# Editing a minibinder against chorismate lyase

The target is chorismate lyase from Pseudonocardiaceae.

Target sequence: MIHTKPVTDEYTARADRLARAIRISPRFLDTLTWWCGFPLRRVPRQPDVVHAVTEDEGLLLNLPMGWEVLRRDGYLVPALGEPEPLAAITSLLYLPRLCLTSGQLAELHAGHVTVGVLTDAPRATHYVAYLGTTPGDGVPALRSRATLSPGGQPAVLVEEIVFWHVLTARAPQFLPHARPSAAAR

Starting binder sequence: SILRRIEEILTRLIRIVARRFRRVNEEREEARRSGSPAGEEEEARLTAESFALLSLLVTLMDARQAVREAQ

The predicted pose of the binder on its target:
């Protein structure tokens, strides 16, 4: 079930469609790439830090309160051109359960990939919420929360924000020919 | 009723497409892990199929919701 709060009827259908796609897709990055129609990349928002999980975070990660995880804050931006933030991702990683190789750890720390690209752990989307905000540059429109669970144990808790620009500037790709294709012309 | 039967058909289609979507995504991950040039080409092909299936899935789910609201 998708939870939405209408801000304007004009964008409610777009928000519902994107939220539905987020809920059923195995990777947020793929969903946003599908929606936008162009490749994306991650840029760090701030340095990764050690974070002690709250009680609620611990319940979701199956860790005791106060247990230390790696917190990553990043944006997804277009891979080419102006690095306009399209989404913000905050992730809490319990690295021992991820079992990353040293090469994957180096990739993670370089900061340009999401953790979902480094692992094929199953994603369980807990919710996607339409925030009911007024459209504007840099204003959050959707929030999602999910866990990634390699081997059935949660290792990543992620919170994802989709900014209004994604809903207002880009129509969803409904059919392969929703817009003119160079191959079809 | 006709609307209830249409909803049942849409539900069956959604299940079929969702199963294919999951399988394509699993195959895509396997191709990515291979690390070979053939695997990269297969991954690109499977990505396109995955996106087409995602478009179809959300379309079917929207249609089912519209049928439910009409009842």
């Amino acid at each position: 079930m998708i939870h939405t709060k209408p801000v304007t009827d004009e964008y409610t259908a777009r928000a519902d469609r994107l939220a539905r796609a987020i809920r059923i897709s195995p990777r947020f990055l793929d969903t946003l790439t599908w929606w936008c129609g162009f490749p994306l990349r991650r840029v760090p928002r701030q340095p990764d830090v050690v974070h002690a999980v709250t009680e609620d975070e611990g319940l979701l990660l199956n860790l005791p309160m106060g247990w230390e995880v790696l917190r990553r804050d990043g944006y997804l931006v277009p891979a080419l051109g102006e690095p306009e933030p399209l989404a913000a991702i905050t992730s809490l990683l319990y690295l021992p359960r991820l079992c990353l190789t040293s090469g994957q750890l180096a990739e993670l720390h370089a900061g340009h990939v999401t953790v979902g690209v480094l692992t094929d752990a199953p994603r369980a989307t807990h919710y996607v919420a339409y925030l009911g905000t007024t459209p504007g540059d840099g204003v959050p429109a959707l929030r999602s929360r999910a866990t990634l669970s390699p081997g059935g144990q949660p290792a990543v808790l992620v919170e994802e924000i989709v900014f209004w620009h994604v809903l207002t500037a880009r129509a969803p790709q409904f059919l392969p020919h929703a817009r003119p294709s160079a191959a079809a012309r | 009723s006709i609307l209830r039967r249409i909803e049942e058909i849409l539900t069956r289609l959604i299940r079929i497409v969702a199963r294919r979507f999951r399988r394509v995504n699993e195959e895509r991950e396997e191709a990515r892990r291979s690390g070979s040039p053939a695997g990269e080409e297969e991954e690109a092909r499977l990505t396109a199929e995955s996106f087409a299936l995602l478009s179809l899935l959300v379309t079917l789910m929207d249609a089912r919701q519209a049928v439910r609201e009409a009842q």

All structures here are computer models, and the binding outcomes drawn from them are predicted rather than measured.

## Around the target's R17 and R20

Does a mutant with E29->Y, S55->M and V58->D gain or lose predicted affinity? In the starting binder, E29 forms a salt bridge with target R27, S55 hydrogen-bonds to target W34, and V58 rests against target R17, R20, A21 and W34.

It loses a great deal of predicted affinity, so the start remains the parent sequence. No reliable binding arrangement emerges. Giving up polar contacts while putting a charge at a packed position may be responsible, but the effects cannot be separated.

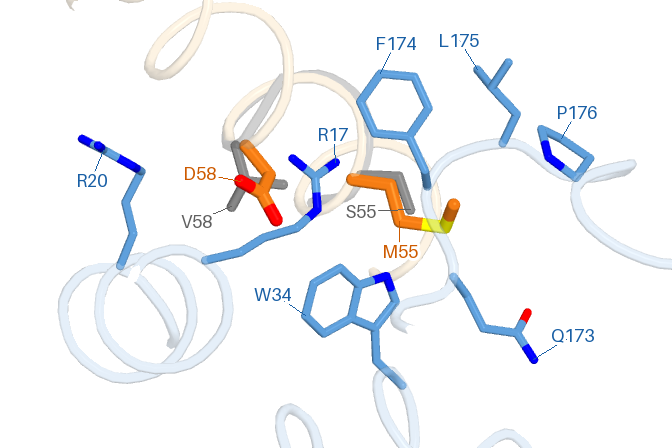
V58->D and S55->M laid onto the parent's pose near target R17, R20, W34 and F174, with old side chains gray, new ones orange and target residues blue. Here and below, any dashes link polar atoms that lie close in one sampled model; a bond that most other predictions lack is treated as absent in the text.

Would V58->D with Q65->E, which replaces a glutamine that only grazes target R20, leave the binder binding any differently?

Yes, it is predicted to bind more weakly, and the edits are dropped. D58 pairs with target R17 and R20 and still meets W34, while E65 makes no lasting contact. Binder T59 and D62 lose their bonds to target R17, so the aspartate may compete with its neighbors while sacrificing valine's nonpolar packing.

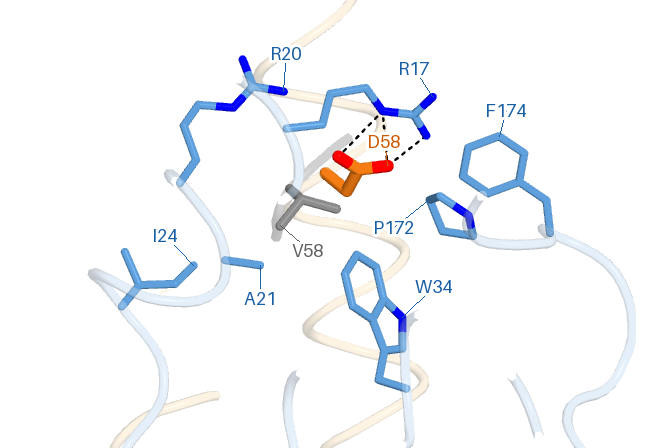
V58->D among target R17, R20, A21, I24 and W34.

## Helix 1 and the binder's outer surface

Do E7->D, G39->A and E69->D, all at binder positions without steady target contact, improve on the parent sequence?

No, predicted binding is on a par, and the parent stays. The new residues also stay clear of the target, which probably explains why these modest edits matter so little.

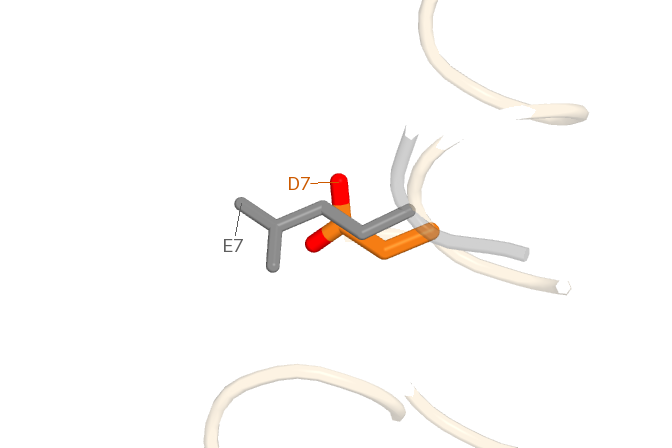
E7->D, with no target residue near enough to draw.

In what direction, if any, would F21->A and R32->Y move binding? Binder F21 lies against the target's loop residues S25 and P26, while R32 hydrogen-bonds to the backbone of target V117 and sits near the target's similarly charged R27.

Sharply downward, by prediction, and neither edit is kept. The model cannot place the mutant with confidence. Alanine lacks the broad ring that covers the loop, a plausible cause, although the tyrosine may contribute.

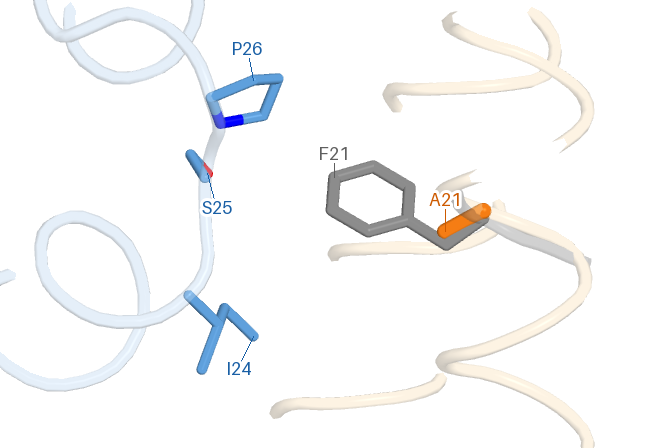
F21->A laid onto the parent's pose beside target I24, S25 and P26.

Which way does binding change with E29->D, R33->K and E40->R? Binder E29 pairs with target R27 and R33 with target D120, while E40 has no regular partner on the target.

Neither way: computed binding is about the same, and the parent sequence stands. D29 and K33 preserve those salt bridges, D29 also leans on target D120, and R40 stays out of contact. Keeping the charge seems sufficient at 29 and 33.

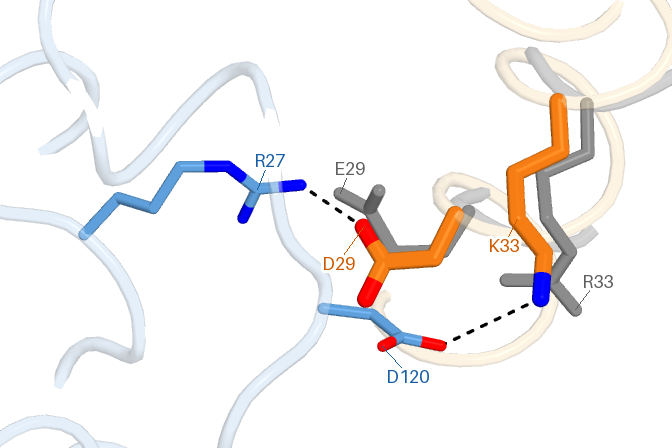
E29->D and R33->K with target R27 and D120.

## Around the target's I24 and W34

If built, would a mutant with F21->H, F51->N and M61->S beat the parent sequence? F21 covers target S25 and P26, F51 lies on target D30, T33 and W34, and M61 meets target R20 and I24.

Probably not; it is predicted to fall far short and is set aside. The binder shifts, H21 and S61 only brush the target, and N51 retains just target W34. Binder E29 also loses its salt bridge to target R27. Smaller, more polar side chains apparently cannot replace the phenylalanines' packing, though no edit is tested alone.

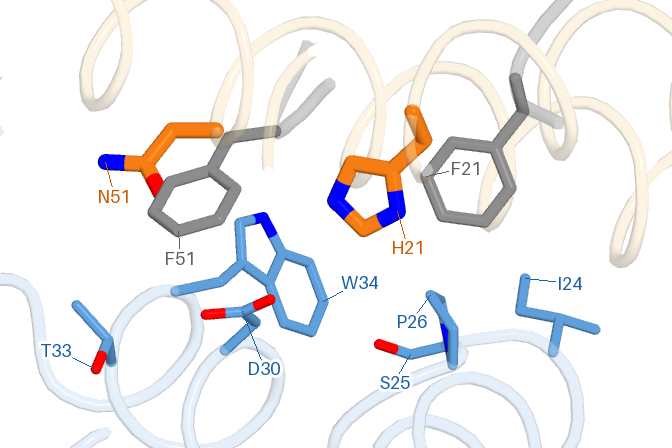
F51->N and F21->H near target S25, P26, D30, T33 and W34.

Is affinity gained or lost with L54->A and S55->D? Binder L54 nestles among target A21, I24 and W34, and S55 hydrogen-bonds to that same tryptophan.

Predicted affinity drops steeply, so the parent is retained. No convincing complex forms in the model. Alanine may leave this nonpolar patch underfilled, and an aspartate beside it may be costly to remove from water.

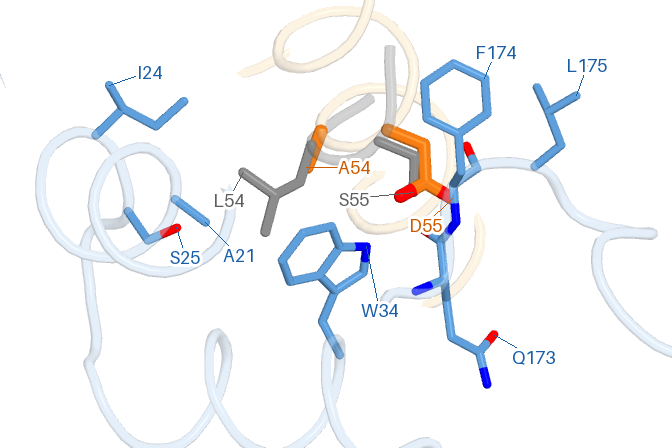
L54->A and S55->D laid onto the parent's pose near target A21, I24, W34 and F174.

Would S55->W and M61->E make a difference, given the serine's bond to target W34 and the methionine's contact with target R20 and I24?

Yes, modeled binding is much weaker, and the mutant is discarded. W55 presses against target W34 and F174 without the hydrogen bond, and E61 forms a salt bridge with target R20 but leaves I24. These reasonable-looking contacts do not explain so large a loss, though position 55 may need a small, neutral hydrogen-bonding residue.

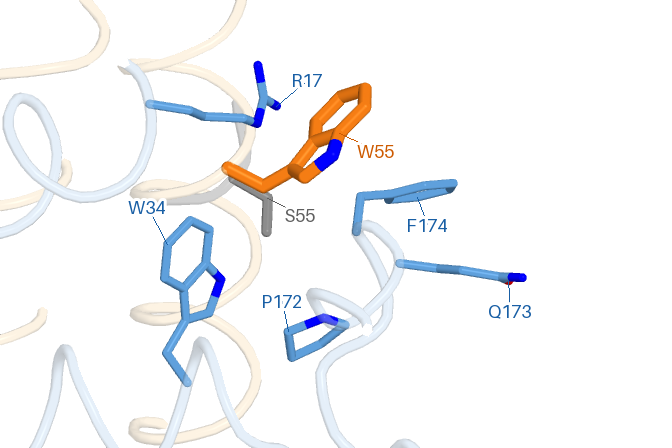
S55->W beside target R17, W34 and F174.

Does binding improve with R32->E and L54->Q? The binder's arginine bonds to the backbone of target V117, and its leucine sits on target A21, I24 and W34.

No, predicted binding is level with the parent sequence, which stays. However, the binder docks differently: Q54 hydrogen-bonds to the backbone of target L60 and touches target H126 and T147, while E32 has no stable contact. The tie therefore does not show that glutamine suits the original patch.

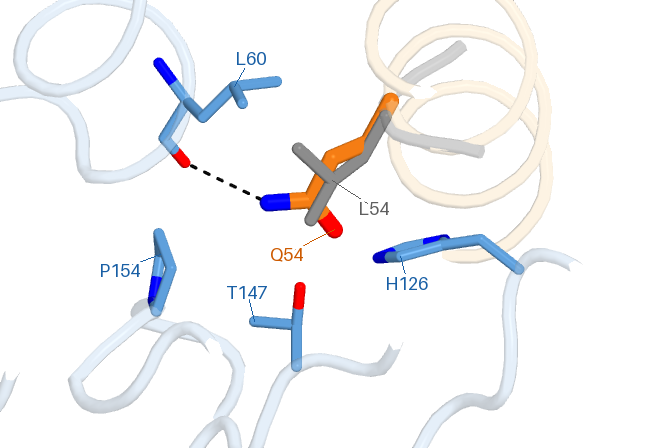
L54->Q near target L60, H126, T147 and P154, with the old binder laid onto the new pose.

## From the target's P26 loop to R20

Where would N25->H, M61->D and Q65->D take binding? Binder N25 rests on target P26, M61 lies against target R20 and I24, and Q65 just reaches that arginine.

Upward, by prediction, and this mutant becomes the parent sequence. H25 stays on target P26 and adds a hydrogen bond to target D120. D61 and D65 each form a salt bridge with target R20, and binder F21 now reaches target I24, although T59 and D62 lose their bonds to target R17. Surrounding a positive arginine with acids probably helps, as may the histidine, but the credit belongs to the set.

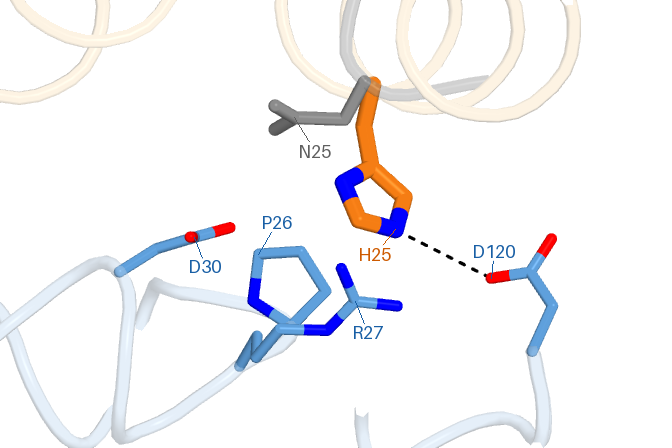
N25->H with target P26, R27, D30 and D120.

Does a mutant with F21->M and H25->W gain or lose affinity? In the new parent, F21 spans target I24, S25 and P26, and H25 engages target P26 and D120.

It loses heavily in the prediction and is not carried forward. The binder slips, M21 scarcely reaches target P26, and W25 keeps that proline but lacks the bond to target D120. Nonpolar character alone seems insufficient here, with ring shape and hydrogen-bond geometry likely mattering too.

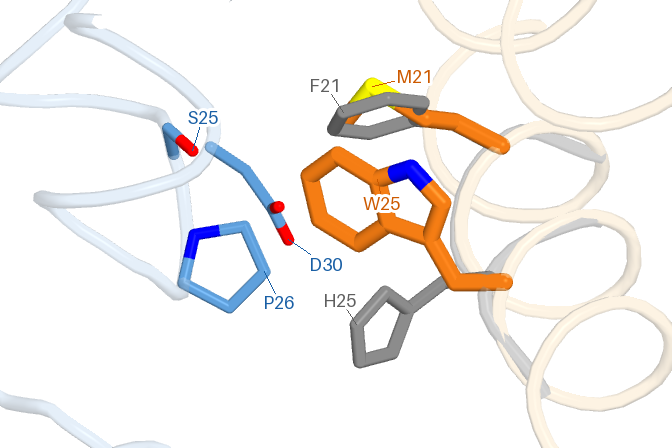
H25->W and F21->M near target S25, P26 and D30, with the old binder laid onto the new pose.

Would H25->Q, R32->W and D61->E alter binding? H25 touches target P26 and bonds to D120, binder R32 lies near target R27, and D61 pairs with target R20.

Yes, binding is expected to weaken, so the parent sequence holds. In a shifted pose, Q25 keeps only target P26, W32 meets target R185, and E61 retains its salt bridge, while binder D65 stops packing against target R20. The missing histidine bond or the longer acid could each contribute.

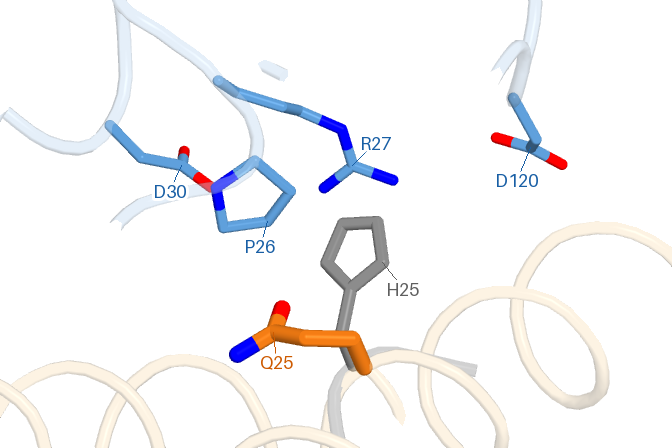
H25->Q with target P26, R27, D30 and D120.

Is binding better with F21->E, R33->M and F51->A? F21 covers target I24 through P26, R33 now only skims target D120, and F51 sits on target D30, T33 and W34.

No, computed binding declines greatly, and the edits are rejected. E21 touches target P26 but also the negatively charged D30, A51 hardly reaches target W34, and M33 has no steady partner. The binder moves, breaking the bonds from H25 to target D120 and from E29 to target R27. Lost aromatic packing and charge repulsion are the likely causes.

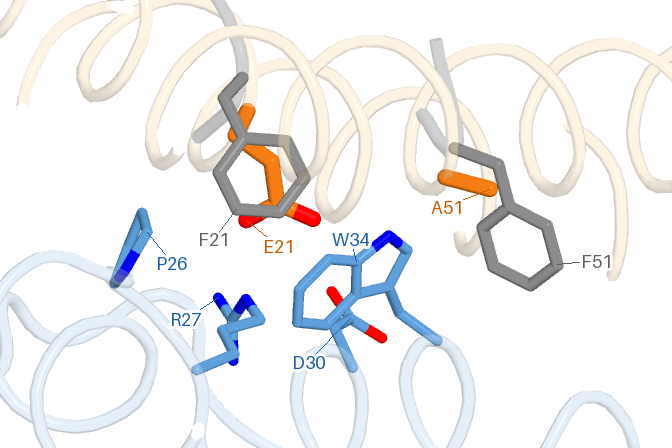
F21->E and F51->A near target P26, R27, D30 and W34, with the old binder laid onto the new pose.

## The middle of helix 2

In which direction would L54->F and D61->E move binding? L54 fits among target A21, I24 and W34, and D61 has a salt bridge to target R20.

Downward in the model, leaving the parent in place. F54 additionally reaches target S25 and T31, and E61 touches target R20 without a salt bridge. Bonds to target R17 return, but binder F21 loses target I24 and S25, and H25 loses target D120. The larger ring may nudge helix 1 aside, although D61->E could share the blame.

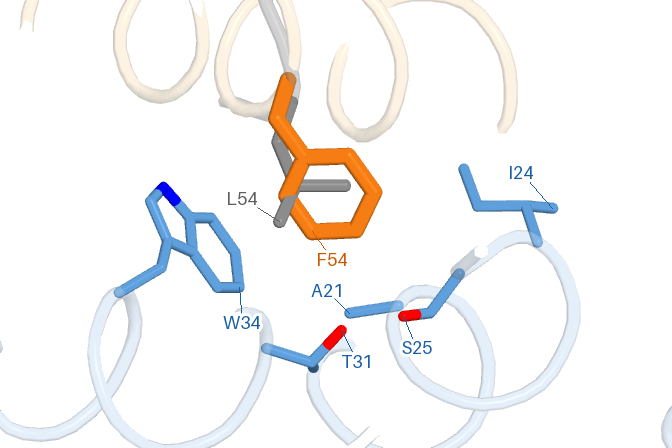
L54->F among target A21, I24, S25, T31 and W34.

What is the direction of any change with L56->T and T59->N? Binder L56 makes no steady target contact, and T59 lightly touches target R17.

Upward: predicted binding improves, and both edits are kept. N59 hydrogen-bonds to target R17, while T56 remains out of contact and binder R28 comes near the like charge of target R27. Asparagine's amide plausibly reaches the arginine more readily than threonine's hydroxyl, though an indirect effect of T56 cannot be excluded.

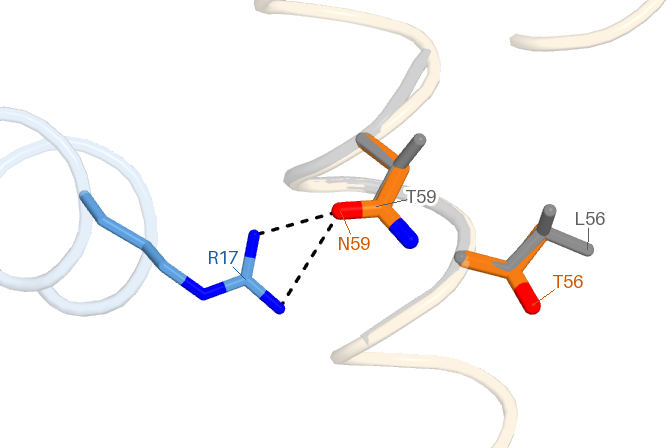
T59->N and L56->T with target R17.

## The interface as a whole

The best design carries N25->H, L56->T, T59->N, M61->D and Q65->D. It is predicted to bind better than the start, with a confidently modeled interface.

Final binder sequence: SILRRIEEILTRLIRIVARRFRRVHEEREEARRSGSPAGEEEEARLTAESFALLSTLVNLDDARDAVREAQ

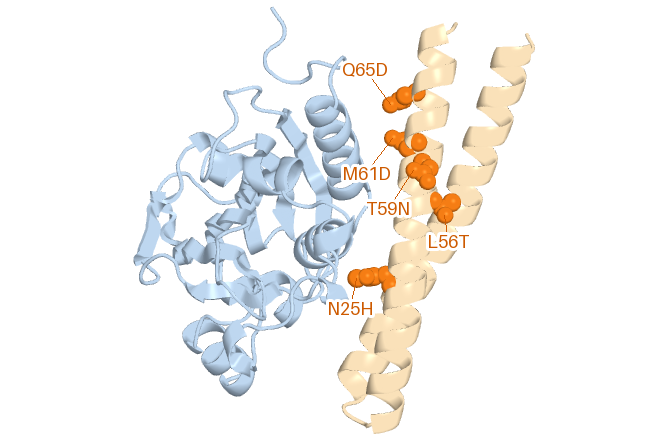
The final complex, with the target pale blue, the binder pale orange and side chains that differ from the start as orange spheres.

What does this target want from a binder? The predictions favor a nonpolar center: phenylalanine at binder position 21 over the target's P26 loop, phenylalanine at 51 against target W34, and aliphatic L54, L57 and V58 along the target helix bearing A21 and I24. Around it they favor hydrogen bonds from H25, S55 and N59 to target D120, W34 and R17, respectively. Complementary charges complete the fit, with binder R28 facing target D30, an acid at 29 facing target R27, and aspartates at 61, 62 and 65 around target R20.

Because the edits come in groups, lessons about single positions remain inferences. Still, the predictions argue against removing the phenylalanines, putting an acid at 58, replacing the serine at 55, markedly shrinking or enlarging L54, or lengthening D61 to glutamate.